Engineer: A tyrosine on one of the target's loops meets several binder residues at once. The target is a tRNA-dihydrouridine synthase from Eubacteriales, and the design is a 75-residue minibinder.

Target sequence: MKYYLAPLEGITTYIYRRAYHTHYRPMEKYFTPFLVPHTKKDFNTREKNDILPEHNPDMYLVPQILANDAKGFLDTVEKLKMYGYDEVNLNLGCPSKTVVSKGRGSGFLIHTEKLERFLDEIYAKADVKISIKTRIGKYDADEWGQLLDIYNKYPVEELIVHPRVQQQFYKGHPDLDAFADAVKECRHPLCYNGDIFTVEDMERLKKRFPEISCVMLGRGILRNPELTDIIESGGGRIDVKKLRAFHDQIFQDYQEVSSGDKNVLFKMKELWCYLGTLFQDKEKQLKKIRKAEKLDRYEVAVEEILYF

Starting binder: MTFKEELKELLKIIKENGLEDVLEELKDEFGDSDIIMILRIFYFFFGDDLEKMSSEEIRKLLEELRERFLKNGEY

Modelled complex:
Amino acid sequence: MKYYLAPLEGITTYIYRRAYHTHYRPMEKYFTPFLVPHTKKDFNTREKNDILPEHNPDMYLVPQILANDAKGFLDTVEKLKMYGYDEVNLNLGCPSKTVVSKGRGSGFLIHTEKLERFLDEIYAKADVKISIKTRIGKYDADEWGQLLDIYNKYPVEELIVHPRVQQQFYKGHPDLDAFADAVKECRHPLCYNGDIFTVEDMERLKKRFPEISCVMLGRGILRNPELTDIIESGGGRIDVKKLRAFHDQIFQDYQEVSSGDKNVLFKMKELWCYLGTLFQDKEKQLKKIRKAEKLDRYEVAVEEILYF
Amino acid sequence: MTFKEELKELLKIIKENGLEDVLEELKDEFGDSDIIMILRIFYFFFGDDLEKMSSEEIRKLLEELRERFLKNGEY
């Protein structure tokens, strides 16, 4: 089984990805949080930090682009080539209202004539591999067949499918019948994405699709960084030493680059919102993390959780 | 669970500030487990400061977190 780490804006930064890759089972691919095209000559500091090769050693990183115009997409590709990237990922999945209102992400999926013209131009002109992360439509699963026919016309490097329509956002469940249509009809390598939090979720997916070879994981990894190891072993207890080493690397790295201790604490507290689900019997200690206003108080609180 | 008590407190504050419309938006966009996680995160970051905030400030923060989850929901 190949595992990809999903891009989660503000969370799966180069600091998170690097620490994950060091301490846990390496992912086959990592993805940046999406880049929105802009007219400036180079990426801003935050974007640059995420894509610098020296910040992403020994991993296969794919920059994700959120665009609906070919010029903006292609200009962004040219900037990424200067950093050495030879694969990019097109975001056709984001369901957020601000993205969709601009006809981007999964909001692009209903504009099939415009989508075809966009794909015509980017696949003709981009001198890099282009993978796609897609939802199955905007309003109804019946849109999926046409989208698959469109994707089959182009040299898509890989199709990563989250089998919900945009209008679902995250409600309900992924449509495994729609994913089955992609298994039958898609001419490109496939990756499944959506609602994998546990071993049981993964086993249900494998039972339906015995030949599945690639999944993309997001919030399941944030809640438990060992999730892939637990899936492969069929269960187990978390390795607290590994979690501590992972945590400590992220904590040290944020201290080196953040403008102050409060910004470091904000980043670490955000991670603990997810990691805290592993420690339901440590609510008092989790509260100490939330209330910590200085690094030394934070460190004491973390020690109380990670020392069993 | 202590989170159960925190959730009850947060729901009371939402009601007292006239923010039930934001909860209805979450119900239209997310399943119950996702809503619980969103509210847990909101209370984790802002729970102690809610008494110092206006209804307008609470709404803005909750809607920003909602939009963040819409962008960063599971892929």

Analyst: That tyrosine is target Y170. Every structure and binding change here is computed, not measured. The binder's helices 2 and 4 meet Y170, its helix 3 lies against the target helix carrying F266, C273 and Y274, and its tail reaches toward target H162 and N193.

Engineer: With the start as the running best, is binding tighter or looser after F30L/R68K/E74R?

Analyst: Far looser, by prediction. Originally, binder F30 rests on target Y170, R68 pairs with target E270, and E74 hydrogen-bonds near target D195. The variant cannot be placed reliably, so there are no new contacts to explain the loss.

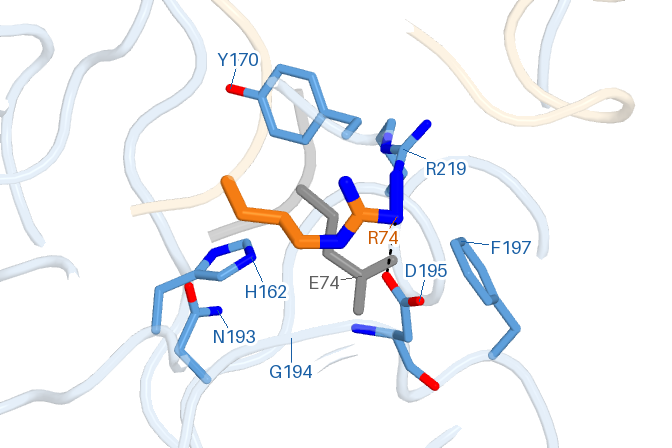
E74R, with the old side chain gray, the new one orange, and target residues including H162, D195 and R219 blue. Here and below, any dashes link polar atoms that lie close in one sampled model; the text counts only contacts that most of the models share.

Engineer: Would you expect F46Y/Y75F to destabilise the complex?

Analyst: No, stability likely stays about the same. Neither ring at binder position 46 makes lasting contact. Position 75 trades target A6, P7 and N193 for L8, Y170 and R219, perhaps an even exchange.

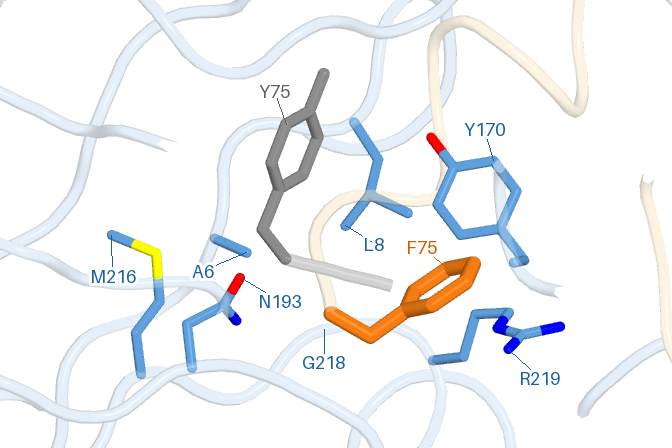
Y75F among target A6, L8, Y170, N193 and R219.

Engineer: Where does E29K/E74Q stand relative to the running best?

Analyst: Behind it in predicted binding. Binder E29 forms a salt bridge with target K97, whereas lysine puts like charges together, a plausible cost. Q74 also leaves target D195 for the region around R135, and binder K27 loses its backbone bond to target K171, so the blame may be shared.

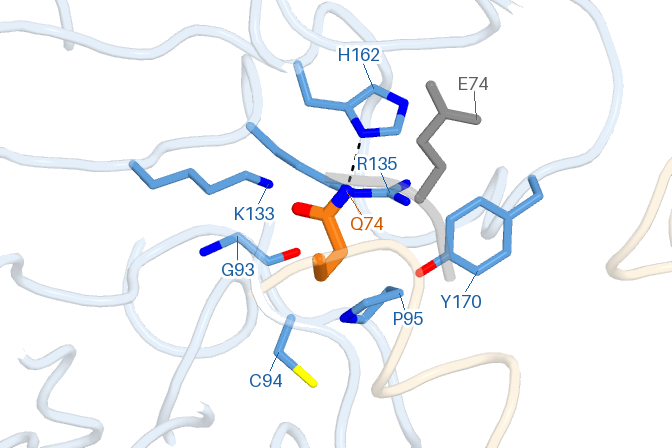
E74Q near target P95, K133 and R135, with the old binder laid onto the new pose.

Engineer: Tighter or looser after F30Y/F45L?

Analyst: Neither, really, in the prediction. Binder Y30 keeps an aromatic ring against target Y170. L45 covers target F266, K269 and E270 as phenylalanine does, and adds C273, so a smaller hydrophobic residue seems sufficient.

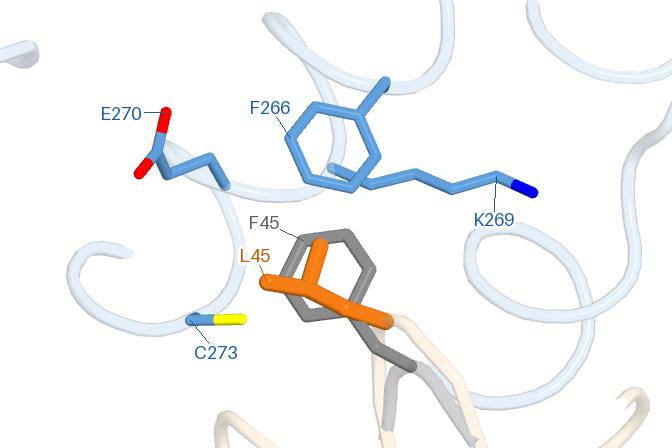
F45L against target F266, K269, E270 and C273.

Engineer: Would E29N/F45L/G73D destabilise the complex?

Analyst: No, it is likely stabilised, and this becomes the running best. Binder G73 offers only a backbone bond to target Y170, while aspartate adds salt bridges to target K133 and R135 and hydrogen bonds to H162. N29 gives up the bridge to target K97 but holds F169 and Y170, and L45 stays on target F266. The new charge pairs may help, but no substitution is isolated.

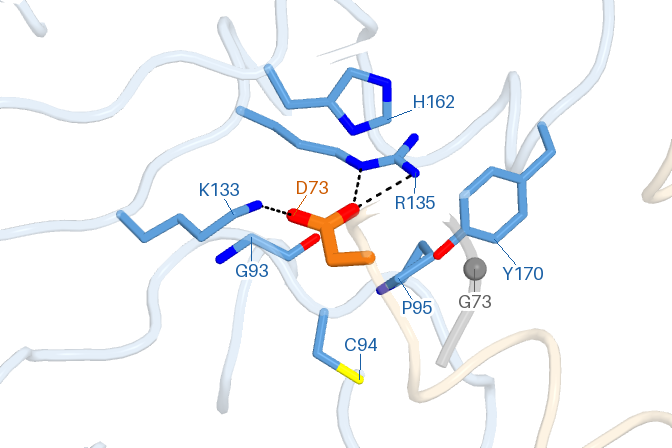
G73D near target K133, R135 and H162, with the old binder laid onto the new pose.

Engineer: How does E6L/F30S/Y75N compare with that design?

Analyst: Far behind in predicted binding, with no dependable placement. It removes the acid that pairs with target R290, the ring at 30 on target Y170, and the tyrosine contacting target Y170, R219 and Y274. Any of these could matter.

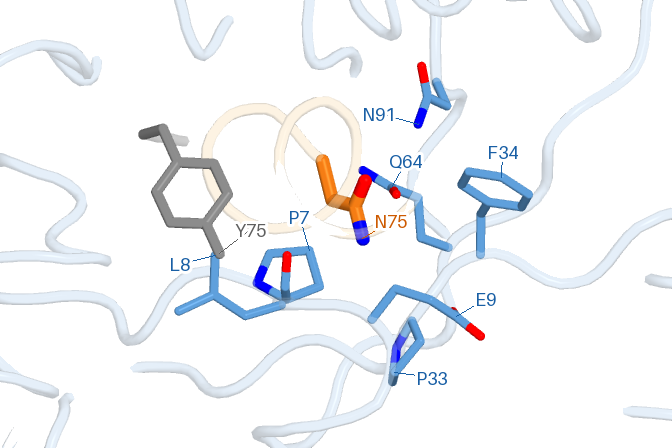
Y75N near target P7, L8 and E9, with the variant laid onto the earlier design's pose.

Engineer: Is binding tighter or looser with E67D/D73E?

Analyst: Looser, as modelled. Binder E67 hydrogen-bonds to target S96 and T98, which the shorter aspartate hardly reaches. The longer E73 loses the bridges to target K133 and R135, keeping only its backbone bond to Y170. Both charges are preserved, so reach and fit are the likely issue.

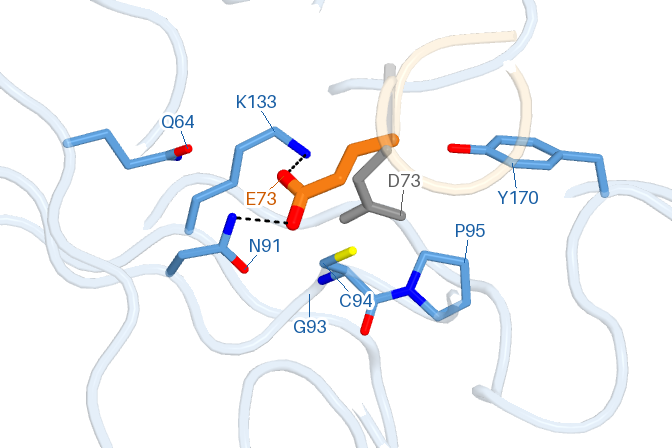
D73E beside target C94, P95, K133 and Y170.

Engineer: Should I expect D34N/Y43F/F44L to destabilise the complex?

Analyst: Yes, it is likely destabilised. At binder position 34, a salt bridge to target R219 becomes a hydrogen bond. L44 keeps target K269 and C273 but loses L286, I289 and R290, and position 43 loses a faint touch on R290. Both the missing charge and the smaller hydrophobic surface could contribute.

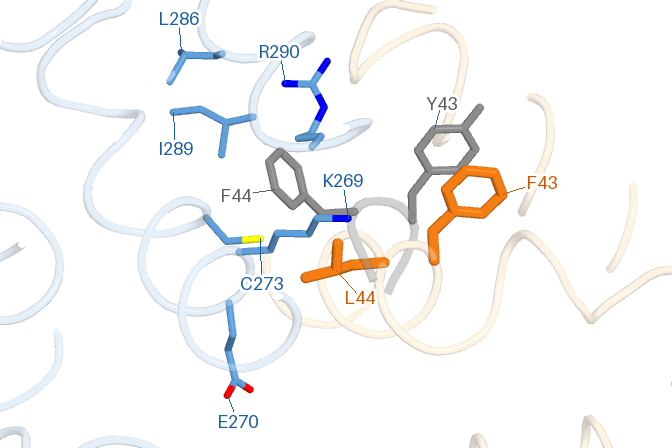
F44L and Y43F beside target K269, C273, L286 and R290.

Engineer: Where does F44Y/Y75E stand?

Analyst: About level with the running best in predicted binding. Binder Y44 retains only target C273 and R290, while E75 replaces ring packing with a salt bridge to target R219. Gains and losses may cancel.

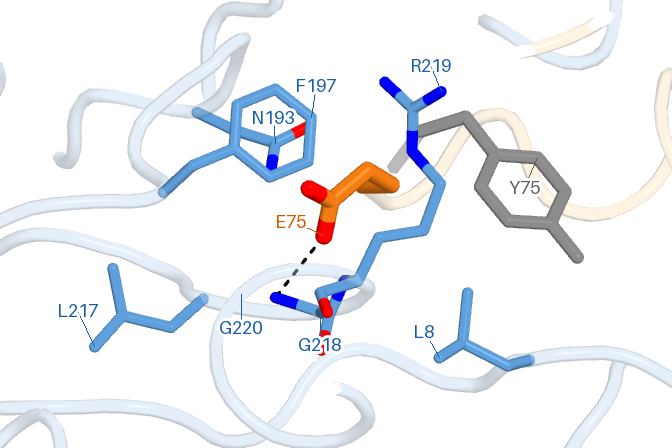
Y75E near target L8, N193 and R219.

Engineer: Tighter or looser after M37F/N72S?

Analyst: Predicted binding hardly moves. Binder F37 lies on target Y274 as methionine does. S72 gives up packing against target E9 but keeps L8 and the hydrogen bonds to E9 and Y170, so a small polar residue appears adequate.

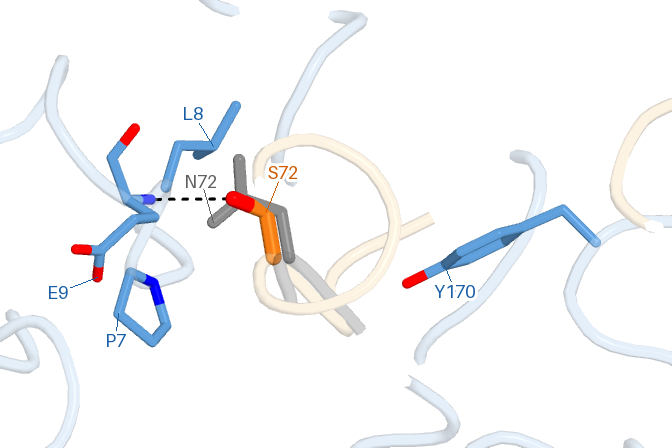
N72S with target P7, L8, E9 and Y170.

Engineer: Would D73G/Y75F destabilise the complex?

Analyst: No, stability is likely much the same. Yet glycine forfeits the bridges to target K133 and R135, and F75 only grazes target L8 and R219. The contacts don't explain this result, which cautions against crediting D73 alone for the earlier gain.

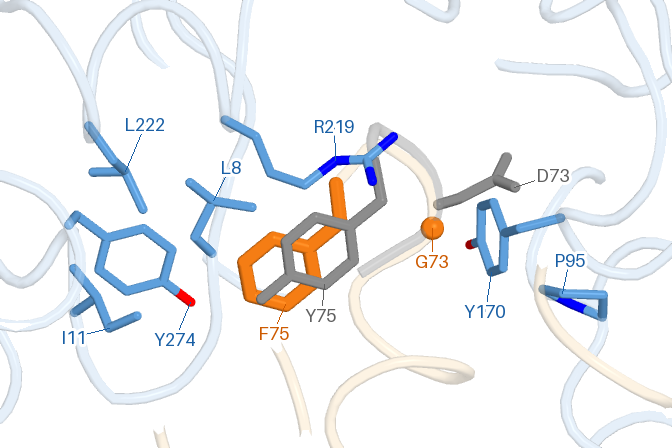
Y75F and D73G near target L8, P95, Y170 and R219.

Engineer: Where does D48E/R68H/K71R fall against the running best?

Analyst: Behind it, by prediction. Binder E48 keeps the bridges to target R290 and K291, and R71 gains one to target E9. H68, shorter and mostly uncharged, bonds to the backbone of E9 but loses the bridge to target E270. That loss is a reasonable suspect, though not isolated.

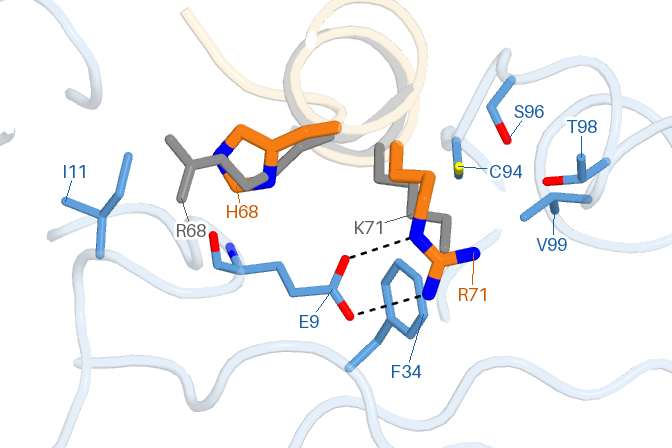
K71R and R68H near target E9, F34, C94 and S96.

Engineer: Tighter or looser with N29W/G31W?

Analyst: Much looser, the prediction says. Binder W29 keeps target F169 and Y170 and adds K97 and K171. Position 31 goes from brushing target Y170 and K171 to bonding with G172. These contacts don't account for the drop; possibly two bulky rings, one replacing a flexible glycine, strain the binder's turn.

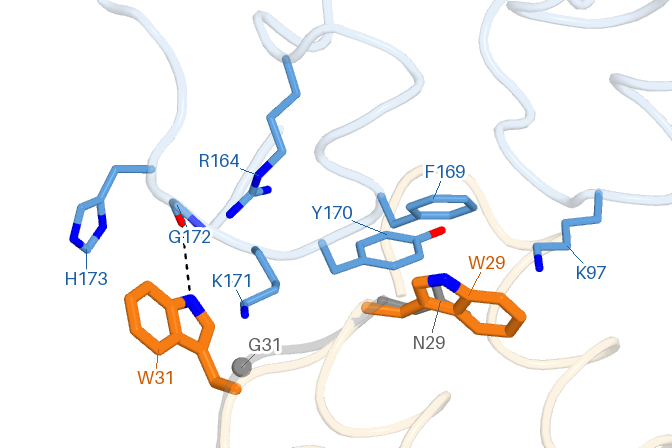
N29W and G31W along target K97, F169, Y170, K171 and G172.

Engineer: Would you expect K71R/N72S to destabilise the complex?

Analyst: No, it is likely stabilised, and both substitutions join the running best. Binder R71 keeps lysine's contacts with target F34 and C94, adding V99 and a salt bridge to E9. S72 still bonds to E9's backbone. Arginine's broad, charged tip suits an acid beside hydrophobic residues. Since N72S also appears in a level variant, R71 is the likelier contributor, but neither is tested alone.

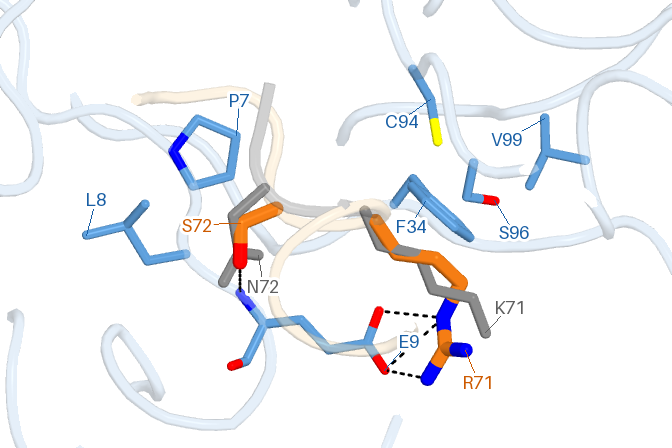
K71R and N72S among target L8, E9, F34, C94 and V99.

Engineer: Where does I41V/D73E stand against that?

Analyst: Ahead in predicted binding, so it becomes the running best. Binder V41 touches target E270, C273 and Y274, just as isoleucine does. E73 exchanges target P7, Q64 and K133 for a backbone bond to Y170. The contacts offer no clear reason for the gain. D73E is evidently tolerable here, which casts suspicion on E67D in the earlier pairing.

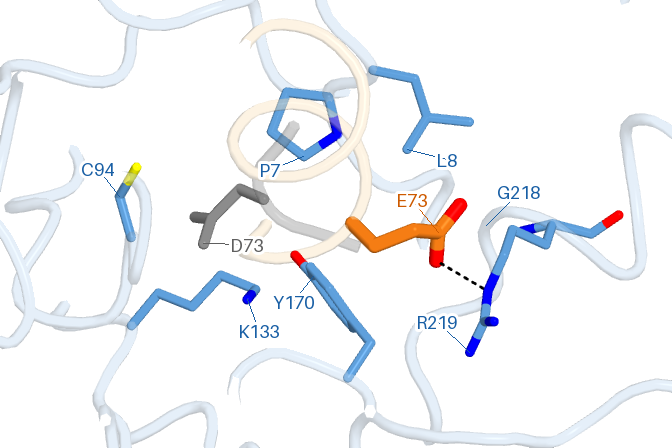
D73E near target P7, K133 and Y170.

Engineer: Tighter or looser after D32P/E73D/E74D?

Analyst: Neither, as modelled. Binder position 32 has no stable contact either way. D73 regains the bridge to target K133, and the backbone bond from position 74 moves from target Y170 to N193. The tail seems to have several comparable arrangements.

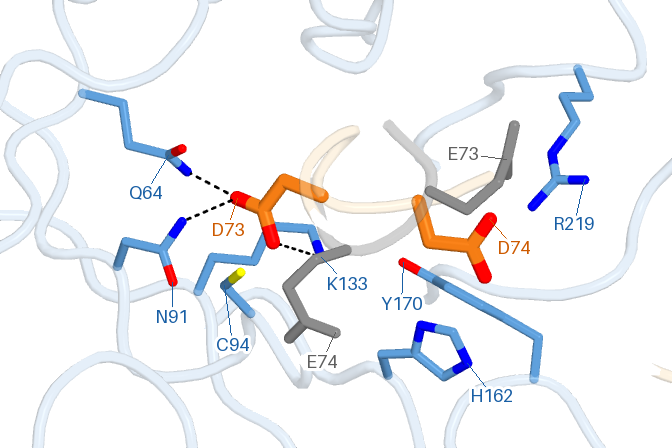
E74D and E73D near target Q64, K133, H162 and Y170.

Engineer: Would E73D/Y75F destabilise the complex?

Analyst: No, stability likely stays about the same. Binder D73 again pairs with target K133, and position 75 goes from skimming target L8 to lying against Y170 and R219. Restoring aspartate brings no net change in either trial, hinting that I41V underlies the preceding gain.

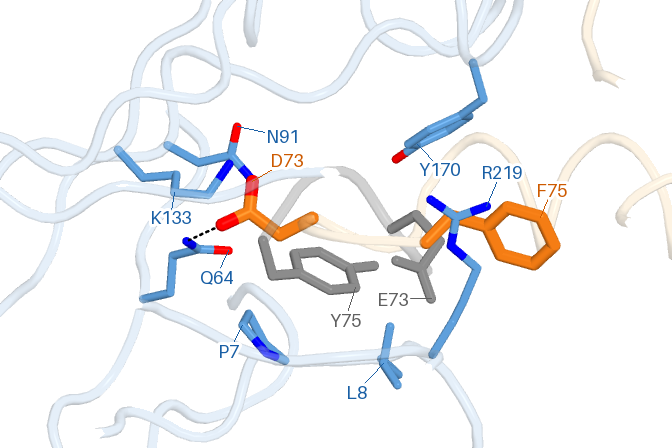
E73D and Y75F near target K133, Y170 and R219, with the old binder laid onto the new pose.

Engineer: Which design is best overall?

Analyst: The one carrying E29N/I41V/F45L/K71R/N72S/G73E. Its predicted binding is far better than the start's, and its interface is modelled with confidence.

Final binder: MTFKEELKELLKIIKENGLEDVLEELKDNFGDSDIIMILRVFYFLFGDDLEKMSSEEIRKLLEELRERFLRSEEY

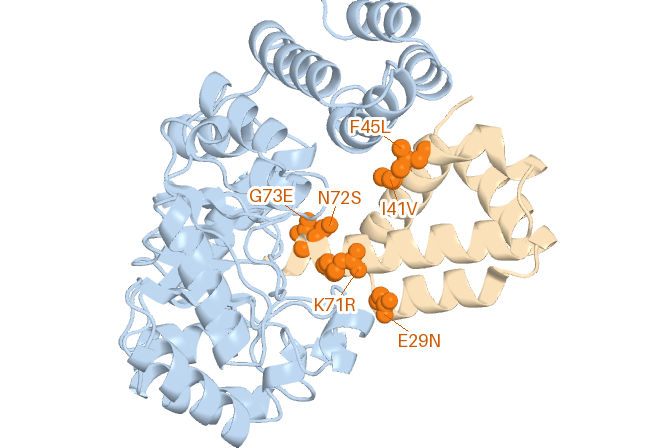
The whole final complex, target pale blue and binder pale orange, with side chains that differ from the start as orange spheres.

Engineer: What does this target want from a binder?

Analyst: With substitutions always grouped, each preference is an inference. At target F169 and Y170, the predictions favor backbone pairing from binder N29, hydrophobic L70 and an aromatic ring at 30; both variants lacking that ring fall far behind. Along helix 3, they favor hydrophobic residues facing target F266, C273 and Y274: methionine or phenylalanine at 37, valine at 41, a ring at 44, and leucine or phenylalanine at 45. Binder acids flank this patch, with D34 at target R219, and E6 and D48 at target R290.

On helix 4, the predictions favor glutamate's reach from 67 to target S96 and T98, arginines at 68 and 71 for target E270 and E9, and a small polar residue at 72. Binder positions 73 and 75 accept several side chains, and extra contacts there don't reliably help. The changes to avoid, judging by the variants that fall behind, are lysine at 29, tryptophans at 29 and 31, removing the acid at 34 or 74, and shortening the side chains at 44, 67 or 68.